Scientist: What surface does this minibinder cover on the doublecortin domain of human Doublecortin domain-containing protein 2?

The target sequence is: CTIFLIANGDLINPASRLLIPRKTLNQWDHVLQMVTEKITLRSGAVHRLYTLEGKLVESGAELENGQFYVAVGRDKFKKLPYS

The 94-residue starting binder is: SLERAIVRRLREFYRRNHGDRPNFLENLAAKVRQLRREARADRSLSSEEKEIAQWALMNALFAVRRMGGRVRSEREFLRAVRRAYREAARIVRQ

Predicted structure:
Amino acid sequence: CTIFLIANGDLINPASRLLIPRKTLNQWDHVLQMVTEKITLRSGAVHRLYTLEGKLVESGAELENGQFYVAVGRDKFKKLPYS
Amino acid sequence: SLERAIVRRLREFYRRNHGDRPNFLENLAAKVRQLRREARADRSLSSEEKEIAQWALMNALFAVRRMGGRVRSEREFLRAVRRAYREAARIVRQ
């Protein structure tokens, strides 16, 4: 599964592409670790993923190939016109 | 080609919207949303082409945002669009 990551609050920098192995999609904590390694947030580790519309993503089953998600650390999701 | 189709649609957008400077970036975001939706539904595109279109359209939006919305010409705008597309295509095809 390939996803595209935007840092929370960032309307400027290009998205980061992340390939998530099928085996890893069942381990949400491992998915968040991969995201953390891929995208650097000032707030540190990524704790949550949101859709561009602001819906919380809670499992790998909710990830869609080729879709964009906002990576959020310990701060609140910033509702912005990401798209 | 997919590149030509995207460039054509965004050229049309630029021509209609460059004079509406306060709303240009908001209007571009809306157009990008429309084009991404169309690409997802387009049965003539391969899954690779759909991925390229998704990333290229978002990269183009972000590239124009980095310019502060101060795109001075159609040529400058389309250069950003083509660069965004080619980067997306290069990475997806690796």
């Amino acid at each position: 599964c390939t996803i595209f990551l935007i840092a929370n609050g960032d309307l400027i920098n290009p998205a980061s592409r992340l390939l998530i192995p099928r085996k890893t999609l069942n381990q949400w904590d491992h998915v968040l670790q991969m995201v953390t390694e891929k995208i650097t947030l000032r707030s540190g580790a990524v704790h949550r993923l949101y859709t561009l519309e602001g819906k919380l993503v809670e499992s790998g089953a909710e990830l869609e190939n080729g879709q964009f998600y906002v990576a959020v650390g310990r701060d609140k999701f910033k509702k912005l016109p990401y798209s | 080609s997919l590149e030509r189709a995207i460039v054509r649609r965004l050229r049309e957008f630029y021509r209609r919207n460059h004079g509406d400077r306060p709303n240009f970036l908001e209007n571009l975001a809306a157009k990008v949303r429309q084009l991404r939706r169309e690409a997802r539904a387009d049965r003539s595109l391969s899954s690779e082409e759909k991925e390229i279109a998704q990333w290229a359209l978002m990269n183009a939006l972000f590239a124009v945002r980095r310019m502060g919305g101060r795109v001075r010409s159609e040529r400058e705008f389309l250069r950003a669009v083509r660069r965004a597309y080619r980067e997306a295509a290069r990475i997806v095809r690796q």

Colleague: It covers the target's strand residues F4, I6, R17 and F68, the loop from L11 to P14, and the tail from P81 to S83, mostly using its third helix. All structures and outcomes here come from computation, not from laboratory measurement.

Scientist: The first step makes two binder changes, M58F and R65E, in helix 3. M58 rests against target F68 and S83, while R65 touches target L11 and hydrogen-bonds to the tail's backbone. Any binding benefit?

Colleague: None, the pair is a predicted liability. No reliable bound arrangement emerges, so contacts cannot tell us whether the added bulk or the reversed charge is responsible.

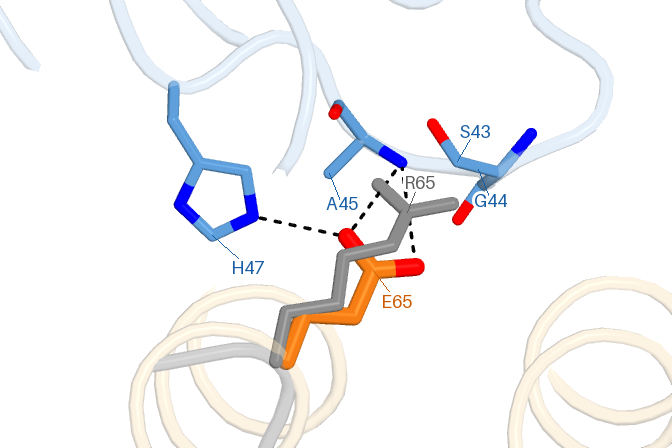
R65E with target S43, G44, A45 and H47, the old binder overlaid on the new pose, shows the old side chain in gray, the new in orange and target residues in blue. The close-ups each come from a single predicted structure, whose polar contacts are dashed; the text follows the consensus of the predictions, so the two can differ.

Scientist: Next come E51N and R65W. E51, also in helix 3, touches target F4 and forms a salt bridge with target R17, and R65 holds the tail. True or false: this variant would outperform the start.

Colleague: False, it is predicted to underperform, so the start remains the working design. Its placement is uncertain too. Losing charged side chains may matter, but neither change is isolated.

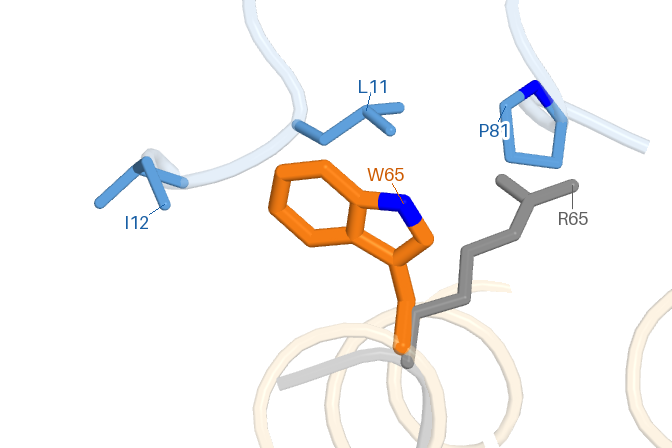
R65W with target L11, I12 and P81, the old binder overlaid on the new pose.

Scientist: H18A alters a binder loop residue with no lasting target contact, and W55L replaces a helix 3 tryptophan lying against target F4 and R17. Is this a better binder?

Colleague: Yes, far better in the predictions, and both changes carry forward. A18 stays out of contact, while L55 meets target F4 and A15. Binder E51 gains a hydrogen bond to target T2, and binder N59 now touches target P14 and bonds to the backbone of target A15. The smaller leucine may let the helix settle closer, though H18A could contribute.

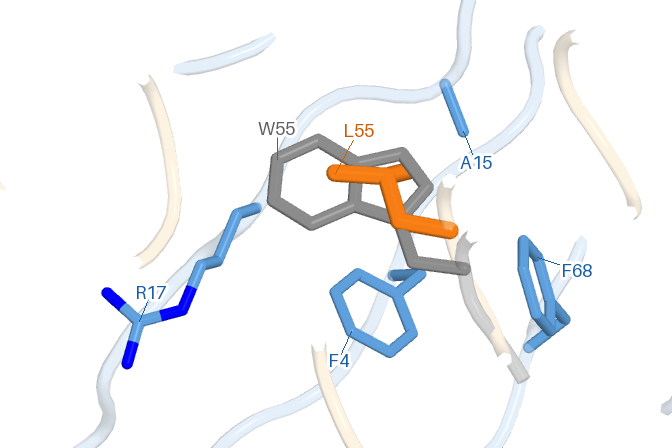
W55L with target F4, A15, R17 and F68.

Scientist: Any benefit from E51Q with F62I? E51 engages target T2, F4 and R17, and F62 in helix 3 lies against target I6, L11, I12, N13 and Y82.

Colleague: No predicted benefit or harm, so neither is kept. Q51 loses the salt bridge and hydrogen bond, I62 reaches only target I12 and N13, and binder N59 loses its contacts. New interactions may compensate, including a salt bridge from binder R40 to target E64.

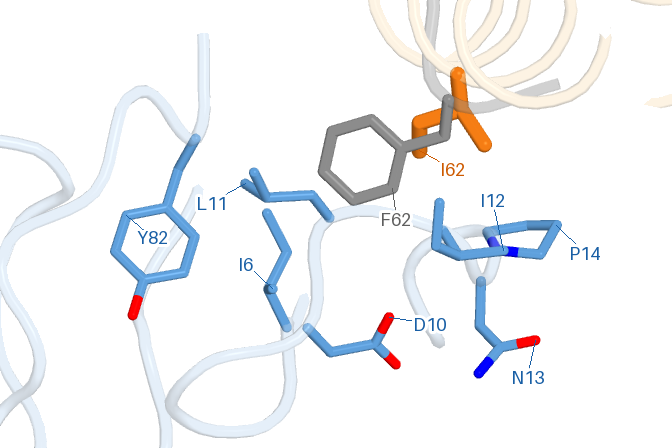
F62I with target I6, D10 through P14, and Y82.

Scientist: E51D shortens that same glutamate, and R66E replaces a helix 3 arginine that touches target I12 and bonds to its backbone. True or false: this would beat the working design.

Colleague: False, it is expected to fall far behind. D51 only grazes target F4 and G66, E66 touches target I12 without the bond, and binder N59 loses its contacts. Aspartate may be too short, and glutamate cannot donate arginine's hydrogen bond, but their shares are unknown.

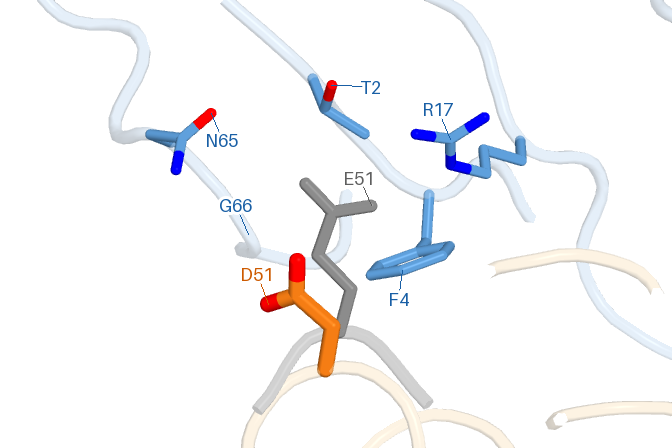
E51D with target T2, F4, R17, N65 and G66.

Scientist: N59 in helix 3 touches target P14 and bonds to the backbone of target A15. Does N59L make a better binder?

Colleague: No, a far poorer one by prediction, with no dependable placement on the target. Leucine is similar in size but lacks the amide, which suggests that the hydrogen bond helps position the helix.

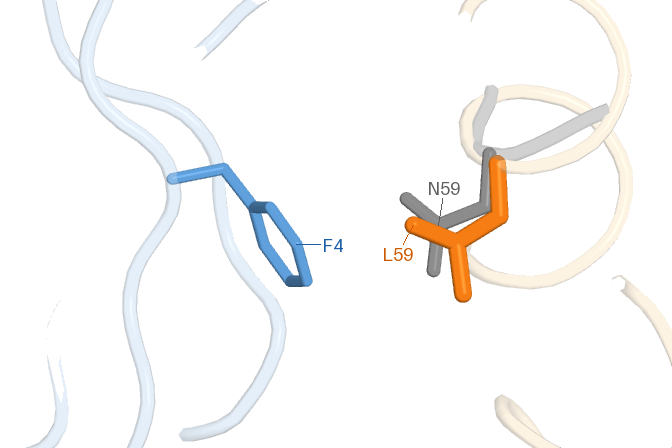
N59L with target F4, the old binder overlaid on the new pose.

Scientist: The next step pairs P22R with I91E. P22 in helix 2 has no lasting target contact, and I91 in helix 4 leans on target R17. Any benefit?

Colleague: Yes, a slight predicted benefit, and both join the working design. R22 makes no stable contact. E91 still touches target R17 and adds a hydrogen bond to its backbone, a plausible source of the gain, although the changes come together.

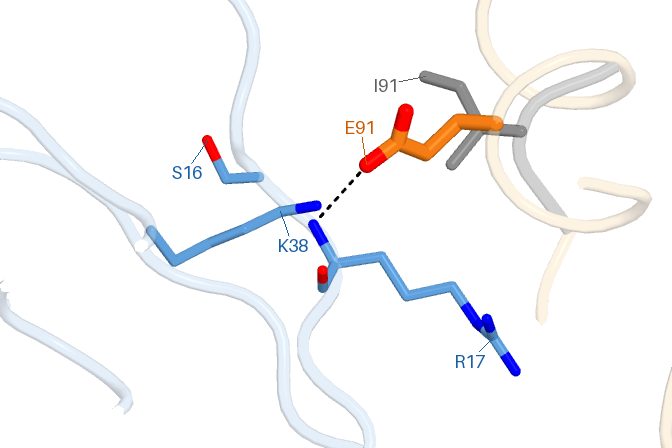
I91E with target S16, R17 and K38.

Scientist: Now take L55F and E91A. L55 sits against target F4 and A15, and E91 has that bond to target R17. True or false: this variant would come out ahead.

Colleague: False, its modelled binding is far worse. F55 keeps leucine's partners, but A91 hardly reaches target R17. Binder E51 loses its bond to target T2 and its contact with target F4, and binder Q54 leaves target F68. The ring may displace the helix while alanine removes support.

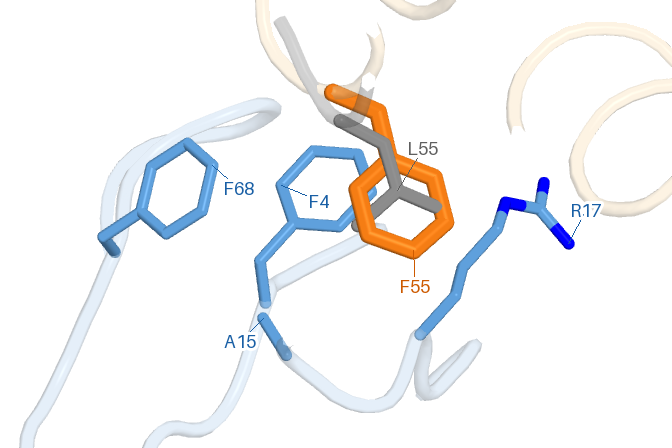
L55F with target F4, A15, R17 and F68.

Scientist: M58 spans target F68 and S83. Is the M58T version a better binder?

Colleague: No, it is predicted to be far poorer. T58 retains only target F68. Binder L61 also loses target S83, and a backbone bond from binder R65 shifts from target Y82 to S83. Short, branched threonine probably cannot fill the space beside the tail.

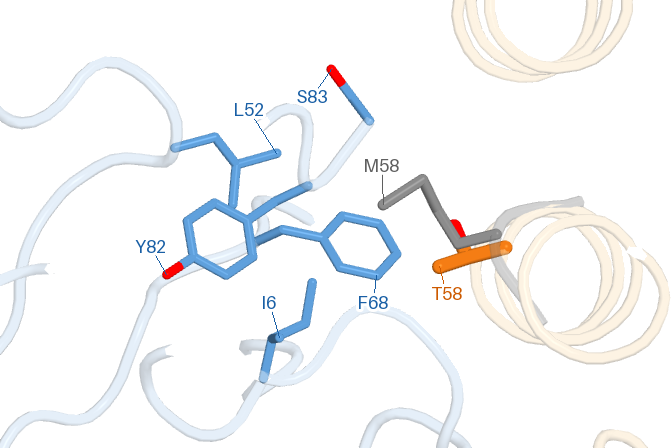
M58T with target I6, L52, F68, Y82 and S83.

Scientist: Does A18R bring any benefit, at that binder loop position with no lasting target contact?

Colleague: Neither benefit nor harm is predicted, so alanine stays. R18 also finds no regular partner, which probably explains the tolerance, although binder E51 loses its bond to target T2.

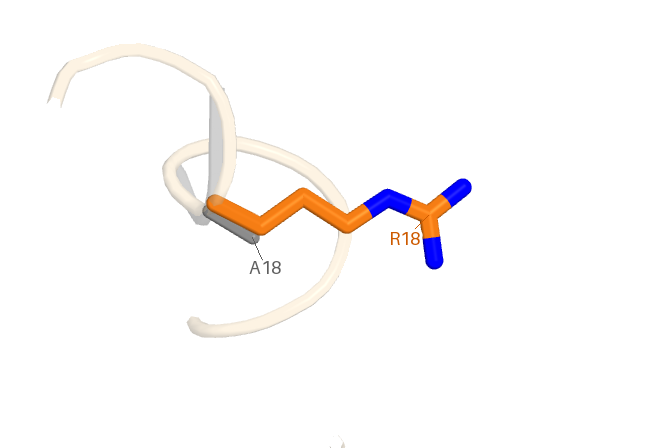
A18R, with no target residue near enough to draw.

Scientist: True or false: L55F alone, replacing the leucine against target F4 and A15, would outperform the working design.

Colleague: False, it is computed to underperform. F55 adds target R17 to those contacts, but binder E51 loses its bond to target T2, and binder Q54 and N59 slip off target F68 and P14, respectively. The ring seems to disturb its neighbors. The larger loss with E91A suggests that E91 contributes too.

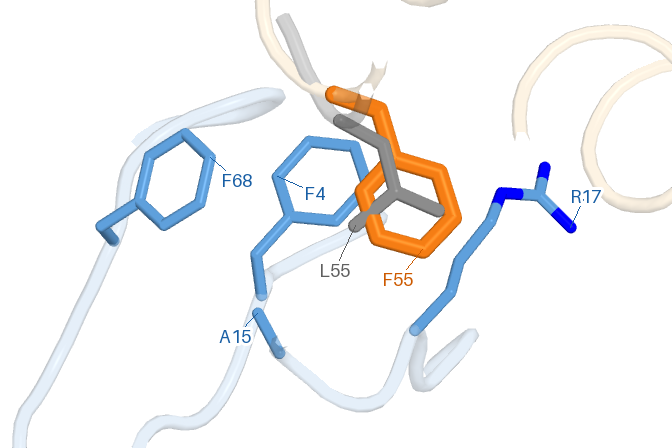
L55F with target F4, A15, R17 and F68.

Scientist: L55R with E91A again replaces the residues against target F4 and A15 and against target R17. Is that a better binder?

Colleague: No, the prediction is far poorer. R55 touches only target F4, A91 has no lasting contact, and binder E51 leaves target T2, despite some new contacts elsewhere. A long, charged side chain probably suits this nonpolar patch badly, though E91A may share the blame.

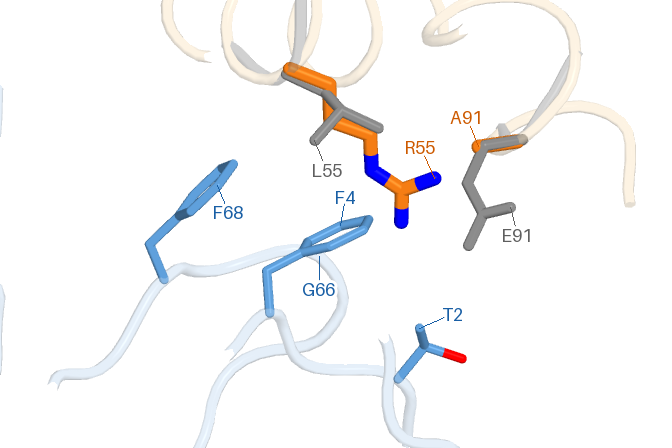
L55R and E91A with target T2, F4, G66 and F68, the old binder overlaid on the new pose.

Scientist: R36 in helix 2 rests on target F68, and V92 in helix 4 just brushes target R17. Any benefit from R36V with V92Q?

Colleague: No benefit and no harm in the predictions, so neither is kept. V36 loses contact, while Q92 settles against target R17 and binder R40 bonds to the backbone of target N65 and G66. Gains and losses may cancel.

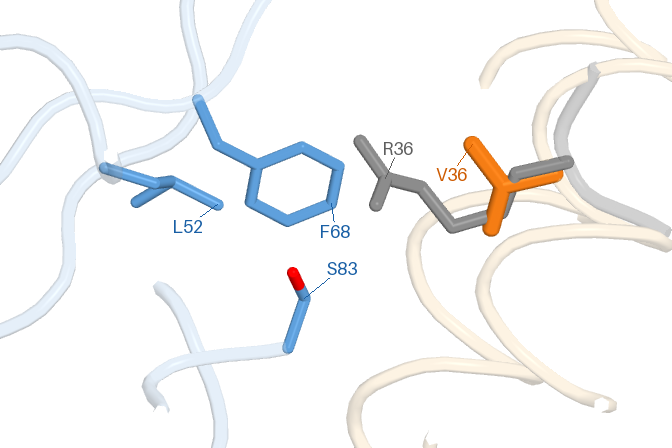
R36V with target L52, F68 and S83.

Scientist: Consider L55Y with E91A, replacing the leucine on target F4 and A15 and the glutamate bonded to target R17. True or false: this would do better.

Colleague: False, it is predicted to do far worse. Y55 touches all three and bonds to the backbone of target A15, while A91 bonds to target R17 through its own backbone. Yet binder E51, Q54 and N59 lose the same contacts as with L55F alone, again suggesting crowding, with E91A possibly adding to the cost.

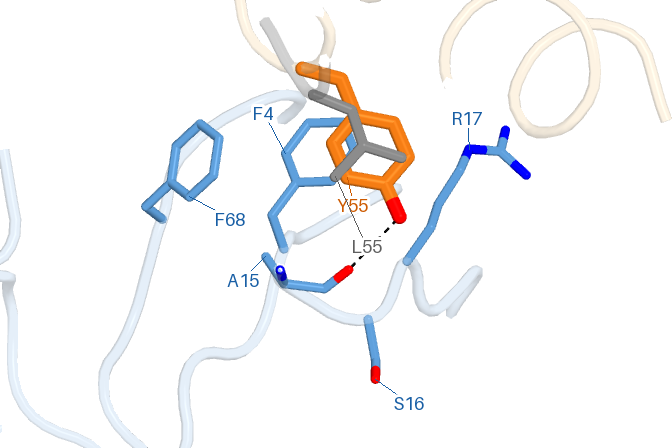
L55Y with target F4, A15, S16, R17 and F68.

Scientist: F62 lies against target I6, L11, I12, N13 and Y82. Does F62M give a better binder?

Colleague: Yes, slightly better as modelled, and the change is kept. M62 retains all those partners except target Y82. Flexible methionine may follow the loop more comfortably, but the contacts alone do not explain the gain.

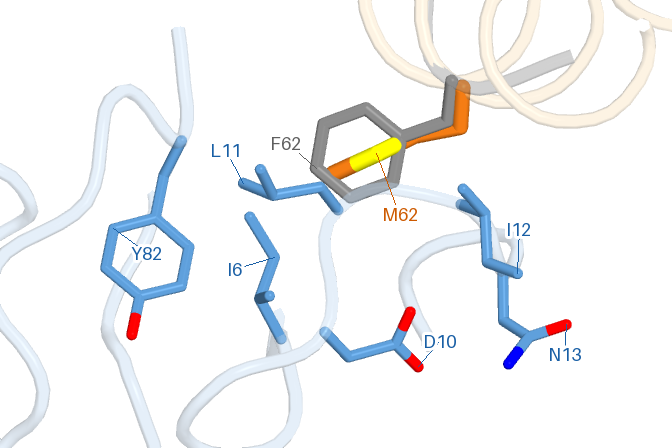
F62M with target I6, D10 through N13, and Y82.

Scientist: Which design is best overall?

Colleague: The one carrying H18A, P22R, W55L, F62M and I91E. It is predicted to bind far better than the start, with a confidently modelled interface.

Its sequence is: SLERAIVRRLREFYRRNAGDRRNFLENLAAKVRQLRREARADRSLSSEEKEIAQLALMNALMAVRRMGGRVRSEREFLRAVRRAYREAAREVRQ

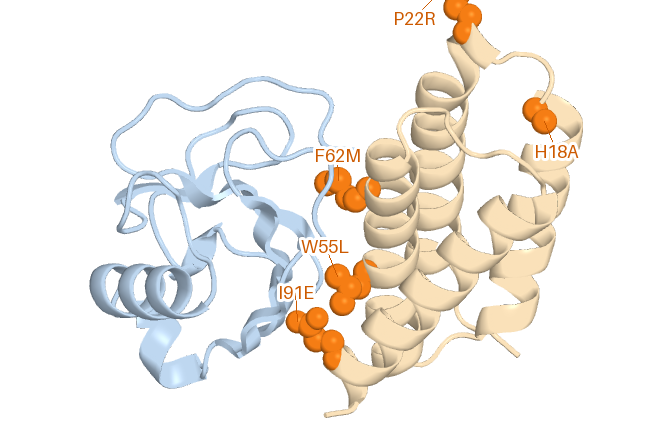
The final complex, with the target pale blue, the binder pale orange and side chains that differ from the start as orange spheres.

Scientist: So what does this target want from a binder?

Colleague: The predictions favor a helix combining fitted nonpolar side chains with hydrogen bonds to the target's backbone. On the binder, that means leucine at 55 against target F4 and A15, methionine at 58 reaching target F68 and S83, and methionine or phenylalanine at 62 beside target I6 and the adjoining loop.

Around these, binder N59 bonds to target A15, R65 to target L11 and the tail, R66 to target I12, R33 to target S83, and E91 to target R17. Of these, only N59 is probed by a single change. Binder E51 supplies a salt bridge to target R17, though glutamine is tolerated alongside F62I.

The predictions disfavor aromatic rings at binder position 55, threonine at 58 and leucine at 59. Arginine at 55, aspartate at 51 and replacements of R65 or R66 also fare poorly, though only paired changes support that. Extra contacts from one residue appear to help little if its neighbors lose theirs.